# Tuning a minibinder against a Bacteroidota thermonuclease

The target was a thermonuclease from Bacteroidota.

Target sequence: MIYKTFLLFLFPIIIFSQNKSYKVIGVKDGDTVEILMDGKPQTVRLSNIDCPEKKQPFGNNAKQFASDLCFGKKIKLSTGWKKDRNKRLLAEIILSNGKNLNKELVKNGFAWHYKKYSKDNSYDDLEKYARKLKLGLWIDKSPTAPWEWRKSRKKSSKQTLSTIAKSK

Starting minibinder: DEEEEDEGLADKLQGILQLAMRKVFRKKNPKATDEDLEKLNQFQGKLFSNPKFRKFLKKIVKAIKKAKKQ

Here is the predicted structure of the unmutated complex.
């Protein structure tokens, strides 16, 4: 009696956990996509990685790579996803063929392992692979990381404002 | 300068080519395995590291710029 009741309670939980998938309805850039979740658009920020910015070299290529793999298709999210302060889901995207989109971006030279916010060392091996093969952004011997690119834009804007204020 | 601009344009062209080769390969080989895609990546790595290929990309960049000047 007890064992039959216990098995019935476990069975629905396992089925729900394994079957949830979502259609990708937009790709904003290489590490940011939009899915249809419960009838509403939901932004997903790909965890563990950082893609070049839109105006940065290889930014449009990263966006296109992500789009080719996931746009208009159903995907699954990694377990344990969270929302950030901007209401984005922080997750890995699992494609219908079982591949991890976040990892595919790094392996093919379209994203960096974002070590500041990621403890998953498997991304280091994928980045080494892309660097060794000079894939994507790794054709440049000294590419600028997206987090460094963002800092340089912020510093330049501050200097421009200071110069304008001084000239007035 | 013109040399730095040509290097940047060649990088952009290489990125386009990498994606295009992958897209064509998948279209012609819809049953491609992970091993097949790995072979494509290895081929692309050898190609992109070849100095003669890099010179070829720069020739294409210069030809495009000349055609746009009229």
């Amino acid at each position: 009696m007890i064992y039959k009741t216990f098995l019935l309670f476990l069975f629905p939980i396992i089925i729900f956990s394994q079957n949830k998938s979502y259609k990708v309805i937009g790709v904003k850039d290489g590490d940011t996509v939009e899915i249809l979740m419960d009838g509403k658009p939901q932004t997903v920020r790909l965890s563990n990685i950082d893609c070049p910015e839109k105006k940065q070299p290889f930014g449009n290529n990263a966006k296109q790579f992500a789009s080719d793999l996931c746009f208009g298709k159903k995907i699954k999210l990694s377990t344990g996803w969270k929302k950030d302060r901007n209401k984005r889901l922080l997750a890995e995207i699992i494609l219908s063929n079982g591949k991890n989109l976040n990892k595919e971006l790094v392996k093919n030279g379209f994203a960096w392992h974002y070590k500041k916010y990621s403890k998953d060392n498997s991304y280091d091996d994928l980045e080494k692979y892309a660097r060794k093969l000079k894939l994507g952004l790794w054709i440049d011997k000294s590419p600028t990381a997206p987090w460094e690119w963002r800092k340089s834009r912020k510093k330049s804007s501050k200097q421009t404002l200071s110069t304008i204020a001084k000239s007035k | 300068d013109e040399e730095e601009e040509d290097e940047g344009l060649a990088d952009k062209l290489q990125g386009i080519l990498q994606l295009a080769m992958r897209k064509v390969f998948r279209k012609k080989n819809p049953k491609a395995t992970d091993e097949d895609l790995e072979k494509l990546n290895q081929f692309q790595g050898k190609l992109f590291s070849n100095p003669k290929f890099r010179k070829f990309l720069k020739k294409i960049v210069k030809a495009i710029k000349k055609a746009k000047k009229q």

All structures and binding outcomes here were predicted by a computer model, and none was measured.

## The contact faces of helices 1 and 2

Round 1 combined K12S, R22Q and G45Y, which together were predicted to impair binding relative to the starting design, the first baseline. On binder helix 1, Arg22 had rested against the target's Phe65 and formed a salt bridge with its Glu104, a pairing that neutral glutamine cannot make. The binder's Lys12 and Gly45 had only grazed the target. The variant could not be placed reliably, so the lost charge was just one possible cause.

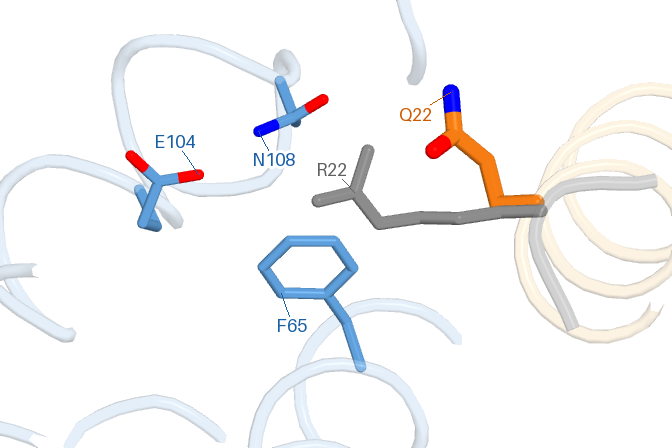
R22Q near the target's Phe65, Glu104 and Asn108, with the old side chain in gray, the new one in orange and target residues in blue. Here and below, any dashes link polar atoms that lie close in one sampled model; some don't hold up in repeat predictions, and the text doesn't count them.

In round 2, K12S came with F48I and S49E on helix 2. By the model, this design was less likely to bind. The binder's Phe48 had brushed the target's Lys134 and Ile139, and Ser49 its Leu133 and Lys134. Such faint contacts, with no dependable structure for the variant, did not explain the loss.

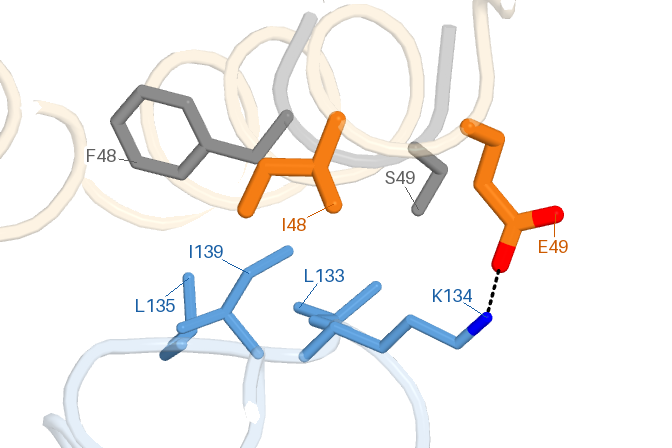
F48I and S49E beside the target's Leu133, Lys134, Leu135 and Ile139.

Round 3 tried K23Y alone, and predicted binding was impaired. Lys23, on binder helix 1, had formed a salt bridge with the target's Asp68, whereas the tyrosine found no lasting partner. The positive charge probably offered something that an aromatic ring could not replace.

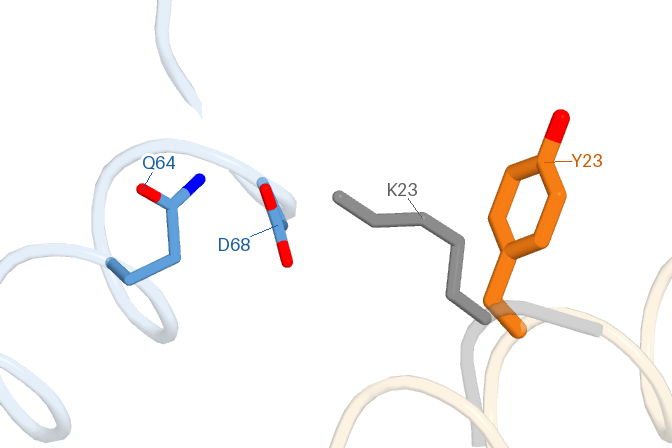
K23Y next to the target's Gln64 and Asp68.

L19F, R22D and R26K made up round 4 and left the design far less likely to bind, by the model. The binder's Leu19 had nestled among the target's Asn61, Gln64, Phe65 and Phe110, while Arg26 had only skimmed the target's Leu69. No trustworthy complex emerged. Phenylalanine may have been too bulky at 19, and aspartate at 22 may have repelled the target's Glu104, but the effects could not be separated.

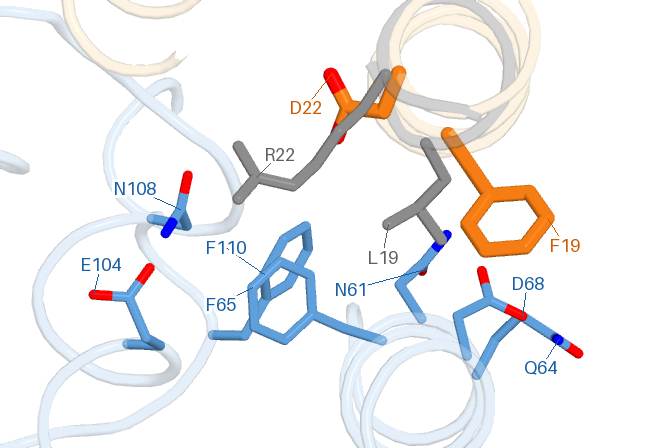
L19F and R22D, overlaid on the earlier design's pose, near target residues including Phe65, Glu104 and Phe110.

Round 5 joined L19F to G15Q and E38K, a set predicted to impair binding severely. The binder's Gly15 had lain close to the target's Phe58 and Asn61, perhaps with little room for glutamine. On helix 2, Glu38 had made a salt bridge with the target's Lys107 and a hydrogen bond to its Tyr129, so lysine would have set positive against positive. With the variant's placement uncertain, any of the three edits could have contributed.

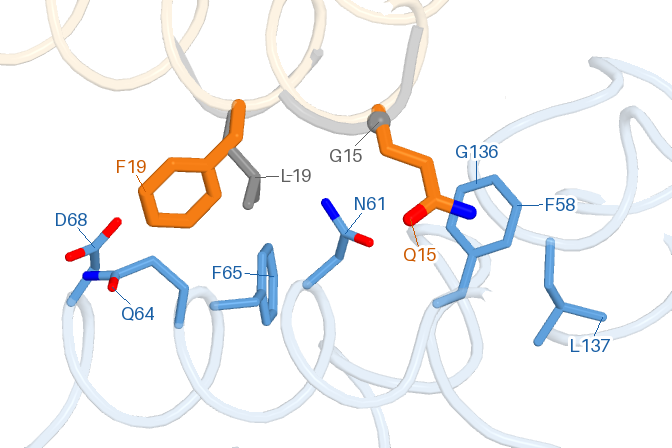
L19F and G15Q, overlaid on the earlier design's pose, with target residues including Phe58, Asn61 and Phe65.

## Helix 2 beside the target's Leu133

The single edit of round 6, Q42F, made binding less likely in the model. The binder's Gln42 had leaned on the target's Leu133. Phenylalanine might seem a natural neighbor for leucine, but the model found no convincing arrangement for it. A rigid ring may have fitted less easily than a slender, flexible side chain.

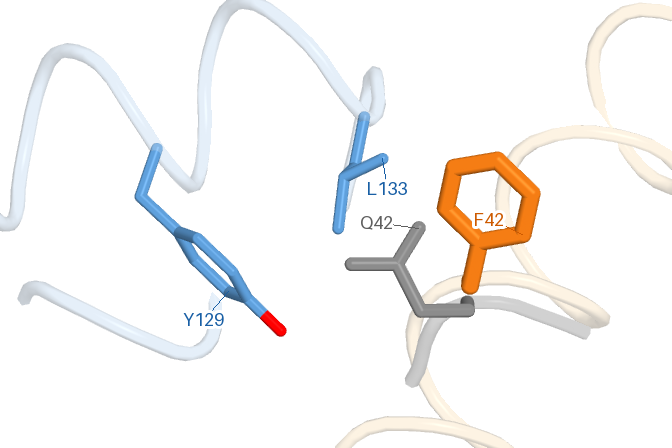
Q42F by the target's Tyr129 and Leu133.

Round 7 introduced G45L, with a large predicted impairment of binding. The binder's Gly45 had scarcely met the target's Leu133 and Leu135, and the leucine variant had no well-defined position on the target. One reading is that helix 2 passed too close to the surface here to accommodate a large side chain. That would also fit round 1, which included tyrosine at this spot.

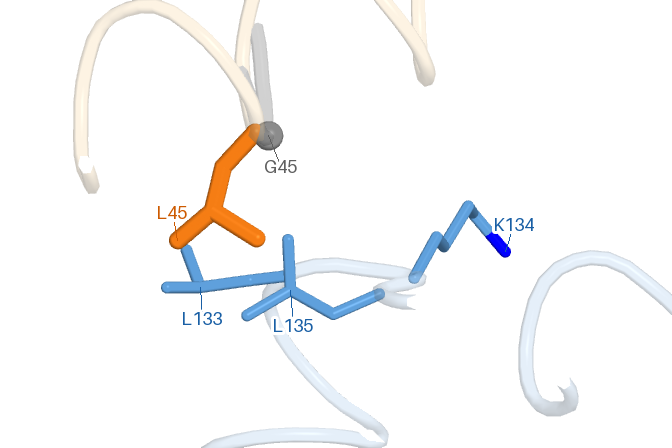
G45L, superimposed on the earlier design's pose, beside the target's Leu133, Lys134 and Leu135.

With Q42N, in round 8, the model judged the design much less likely to bind. Asparagine keeps glutamine's amide but is one carbon shorter, so it may have lacked the reach to lie against the target's Leu133. It is also less at home in a helix. The modelled complex was too uncertain to distinguish these explanations.

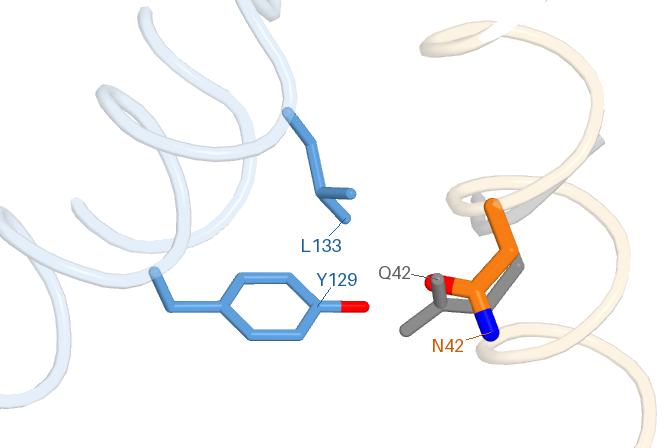
Q42N with the target's Tyr129 and Leu133.

## Helix 1 across the target's phenylalanines

Round 9 tested L19I, which was predicted to improve binding greatly and became the baseline. The binder's Ile19 touched the same target residues as leucine had: Asn61, Gln64, Phe65 and Phe110. Elsewhere, a backbone hydrogen bond appeared between the binder's Lys12 and the target's Asn61. Isoleucine is the same size as leucine but branches nearer the backbone, which may have seated the helix more snugly. The contacts alone did not account for so large a gain.

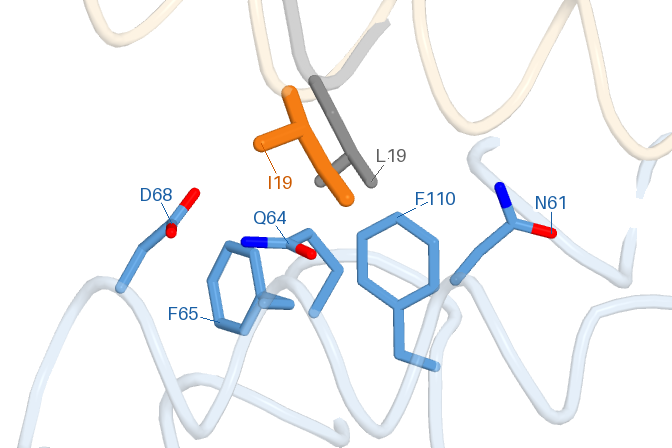
L19I among the target's Asn61, Gln64, Phe65, Asp68 and Phe110.

Round 10 brought D11E, Q18V and I19V, and the modelled likelihood of binding fell sharply. The binder's Asp11 had touched the target's Phe58. Gln18 had rested on the target's Phe110 and hydrogen-bonded to the backbone of its Asn108 and Gly136, bonds that a valine side chain cannot form. Valine at 19 also removed a carbon from a closely packed site. Either loss could have mattered, though no reliable structure was available to check.

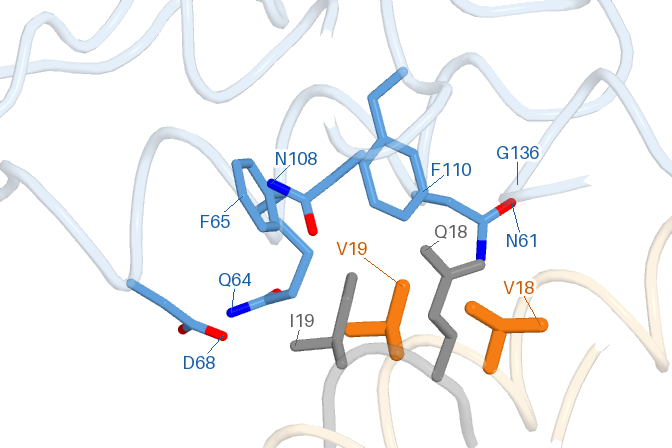
I19V and Q18V near target residues including Phe65, Asn108, Phe110 and Gly136.

On its own in round 11, I19T was predicted to impair binding heavily. Threonine branches as isoleucine does, but it is smaller and carries a hydroxyl. The model could not settle on a placement for the variant. Branching alone seemed insufficient, and the target's Phe65 and Phe110 probably favored a fuller hydrocarbon side chain.

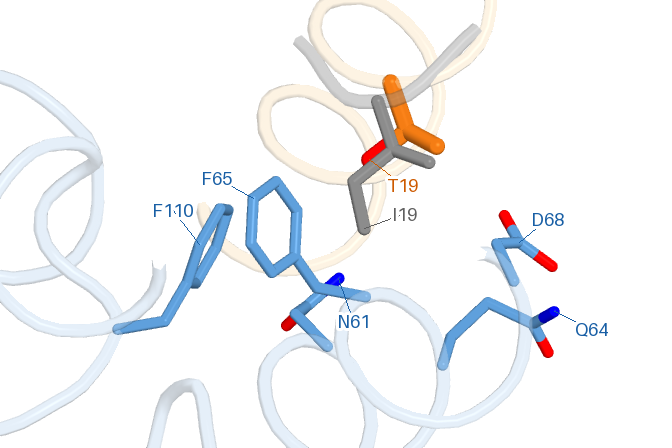
I19T, laid over the earlier design's pose, amid the target's Asn61, Gln64, Phe65, Asp68 and Phe110.

Round 12's edit was D11N. The design was more likely to bind, by the model, and the edit joined L19I in the baseline. Where the binder's Asp11 had lain against the target's Phe58, Asn11 reached its Ile139 as well. A neutral amide probably sat more comfortably beside these nonpolar residues. It also removed a negative charge that, in the starting design, had been close to the target's Asp140.

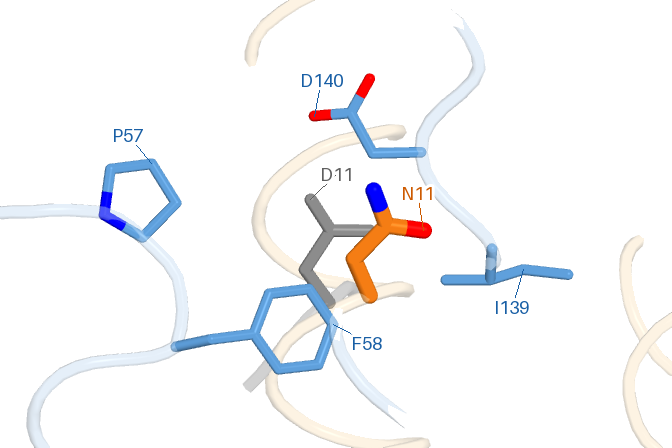
D11N beside the target's Pro57, Phe58, Ile139 and Asp140.

## Polar contacts along helices 1 and 2

G15A, I16S and E38D arrived together in round 13 and were predicted to improve binding, so all three were carried forward. The binder's Ala15 pressed against the target's Phe58 and Asn61, which glycine had only brushed. Ser16 turned a glancing contact with that same asparagine into a hydrogen bond.

On binder helix 2, Asp38 kept the hydrogen bond to the target's Tyr129 but no longer packed against it, while the binder's Asn41 now did. Asp38 also restored the salt bridge to the target's Lys107, present at the start but missing from the preceding baseline. Each edit had a plausible benefit, and none was tested alone.

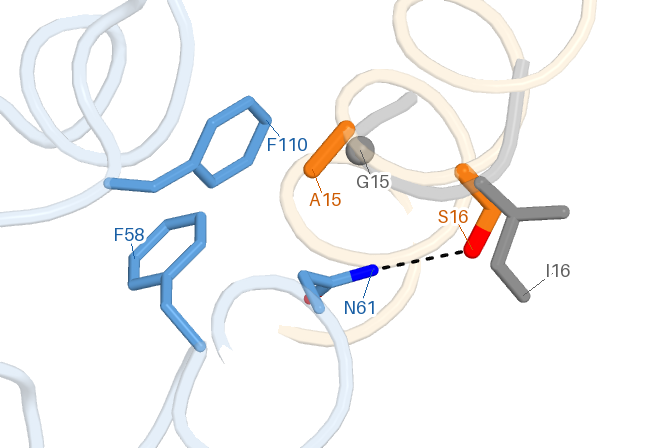
G15A and I16S with the target's Phe58, Asn61 and Phe110.

Round 14 applied R22E, D38A and R54Q, making binding far less likely by the model. The binder's Arg22 had paired with the target's Glu104 and hydrogen-bonded to its Asn108. Glu22 still touched the target's Phe65, but lost both polar contacts and put a negative charge beside Glu104. Ala38 gave up the bonds to the target's Lys107 and Tyr129, and Gln54, on helix 3, lost a marginal contact with the target's Ile139. The binder shifted, and its Gln42 left the target's Leu133. The broken charge pairs were the likeliest cause.

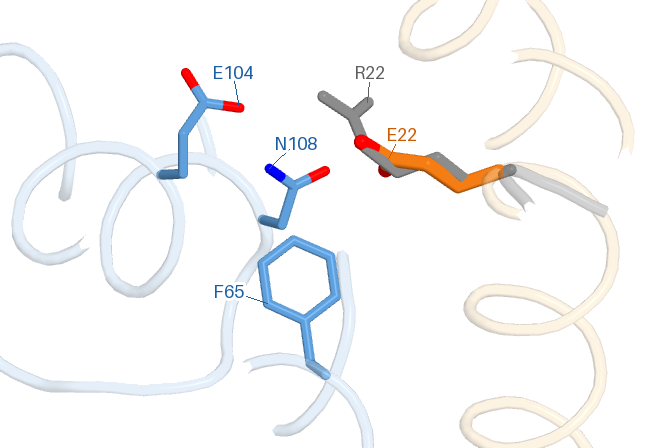
R22E near the target's Phe65, Glu104 and Asn108.

Q14W followed in round 15 and was predicted to impair binding. Like the glutamine before it, the binder's Trp14 lay against the target's Ile139. The binder's Lys12 and Phe48 even gained packing, on the target's Phe58 and Ile139 respectively. The contacts left this result unexplained, a reminder that more touching need not mean a better design.

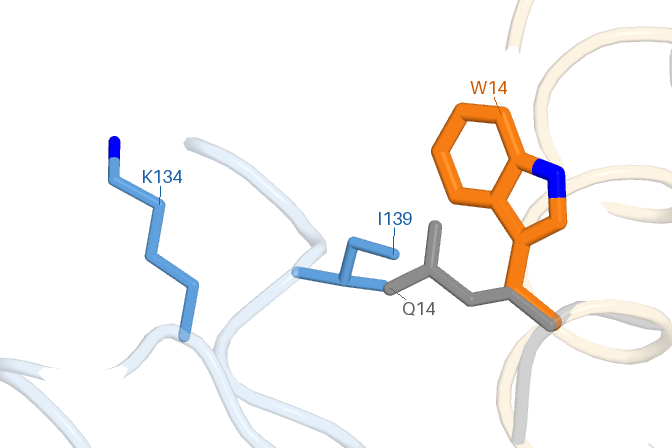
Q14W next to the target's Lys134 and Ile139.

Round 16 combined Q18W, I19K and K23Y, and the model found the result much less likely to bind. It gave no dependable complex, but each edit threatened an existing contact. Tryptophan lacked the amide with which the binder's Gln18 had bonded to the target's backbone. Lysine at 19 would have brought a charge toward the target's Phe65 and Phe110, and tyrosine at 23 could not keep the salt bridge to its Asp68.

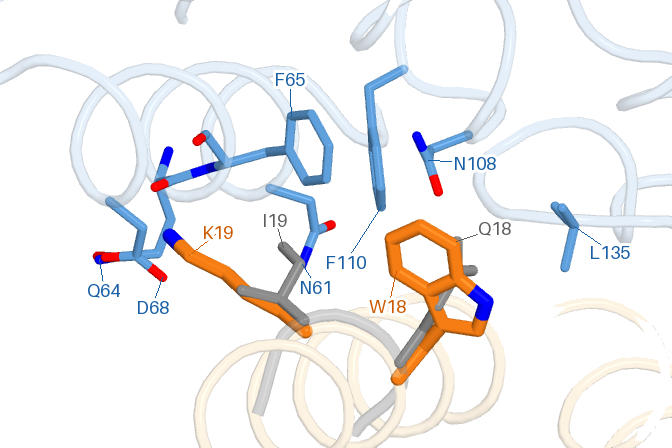
Q18W and I19K, superimposed on the earlier design's pose, with target residues including Phe65, Asn108, Phe110 and Leu135.

## The target's loop at Pro57 and Phe58

In round 17, G8L, Q14A and Q42E improved predicted binding, and the trio entered the baseline. Early in binder helix 1, Gly8 had made no consistent contact, whereas Leu8 lay across the target's Pro57 and Phe58. Ala14 let go of the target's Ile139, and Glu42, as long as glutamine, stayed against its Leu133. The binder's Lys12 and Ala15 gained packing on the target's Phe58 and Gly136 respectively, while its Asn41 lost packing on the target's Tyr129. Covering the nonpolar loop was an appealing explanation, though no variant isolated G8L.

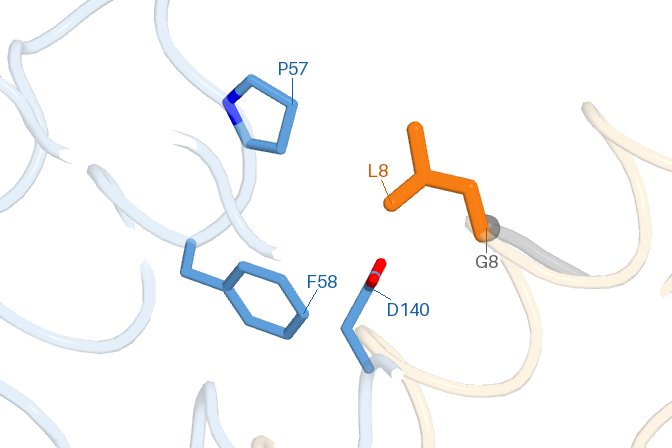
G8L by the target's Pro57, Phe58 and Asp140.

Round 18 tried L8S, N11D and A15G, which were predicted to impair binding greatly. The binder's Ser8 lost hold of the target's Pro57 and Phe58. Asp11 kept its contact with that phenylalanine, but left the target's Ile139 and sat near its negatively charged Asp140, while Gly15 merely skimmed the surface. The binder's Lys12 and Gln18 also lost packing on the target's Phe58 and Leu135 respectively. This supported the joint value of the three replaced residues without ranking them.

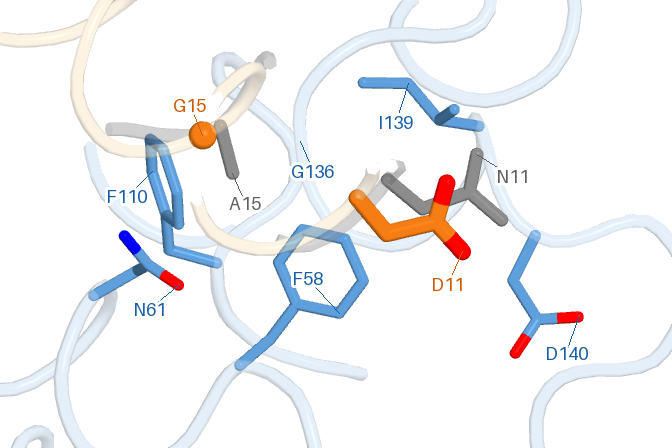
N11D and A15G near target residues including Phe58, Asn61, Ile139 and Asp140.

## The interface as a whole

The best design came from round 17 and was far more likely to bind than the starting one, by the model. It carried G8L, D11N, Q14A, G15A, I16S, L19I, E38D and Q42E.

Final sequence: DEEEEDELLANKLAASLQIAMRKVFRKKNPKATDEDLDKLNEFQGKLFSNPKFRKFLKKIVKAIKKAKKQ

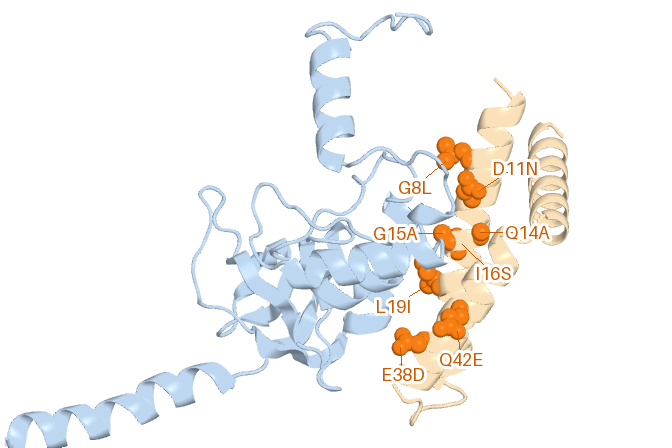
The whole final complex, with the target in pale blue, the binder in pale orange and side chains that differ from the start as orange spheres.

The predictions favored a binder whose helix 1 carried most of the interface through closely fitted side chains. The clearest preferences were isoleucine at 19, against the target's Phe65 and Phe110, and neutral asparagine at 11, by its Phe58 and Ile139. Nonpolar leucine at 8, small alanine at 15 and hydrogen-bonding serine at 16 were favored as parts of combinations. Glutamine at 18 supplied hydrogen bonds to the target's backbone.

Around that core, the favored binder matched the target's charges, with Arg22 facing the target's Glu104, Lys23 its Asp68, Asp38 its Lys107 and the never-edited Asp34 its Lys99. On helix 2, Asp38 and the unchanged Asn41 hydrogen-bonded to the target's Tyr129, and a flexible glutamine or glutamate at 42 lay against its Leu133.

The predictions argued against removing or reversing the charges at binder positions 22, 23 and 38, and against smaller, polar or aromatic residues at 19, although much of that evidence came from combined edits. They also disfavored tryptophan at 14, asparagine or phenylalanine at 42, and a bulky replacement for glycine at 45.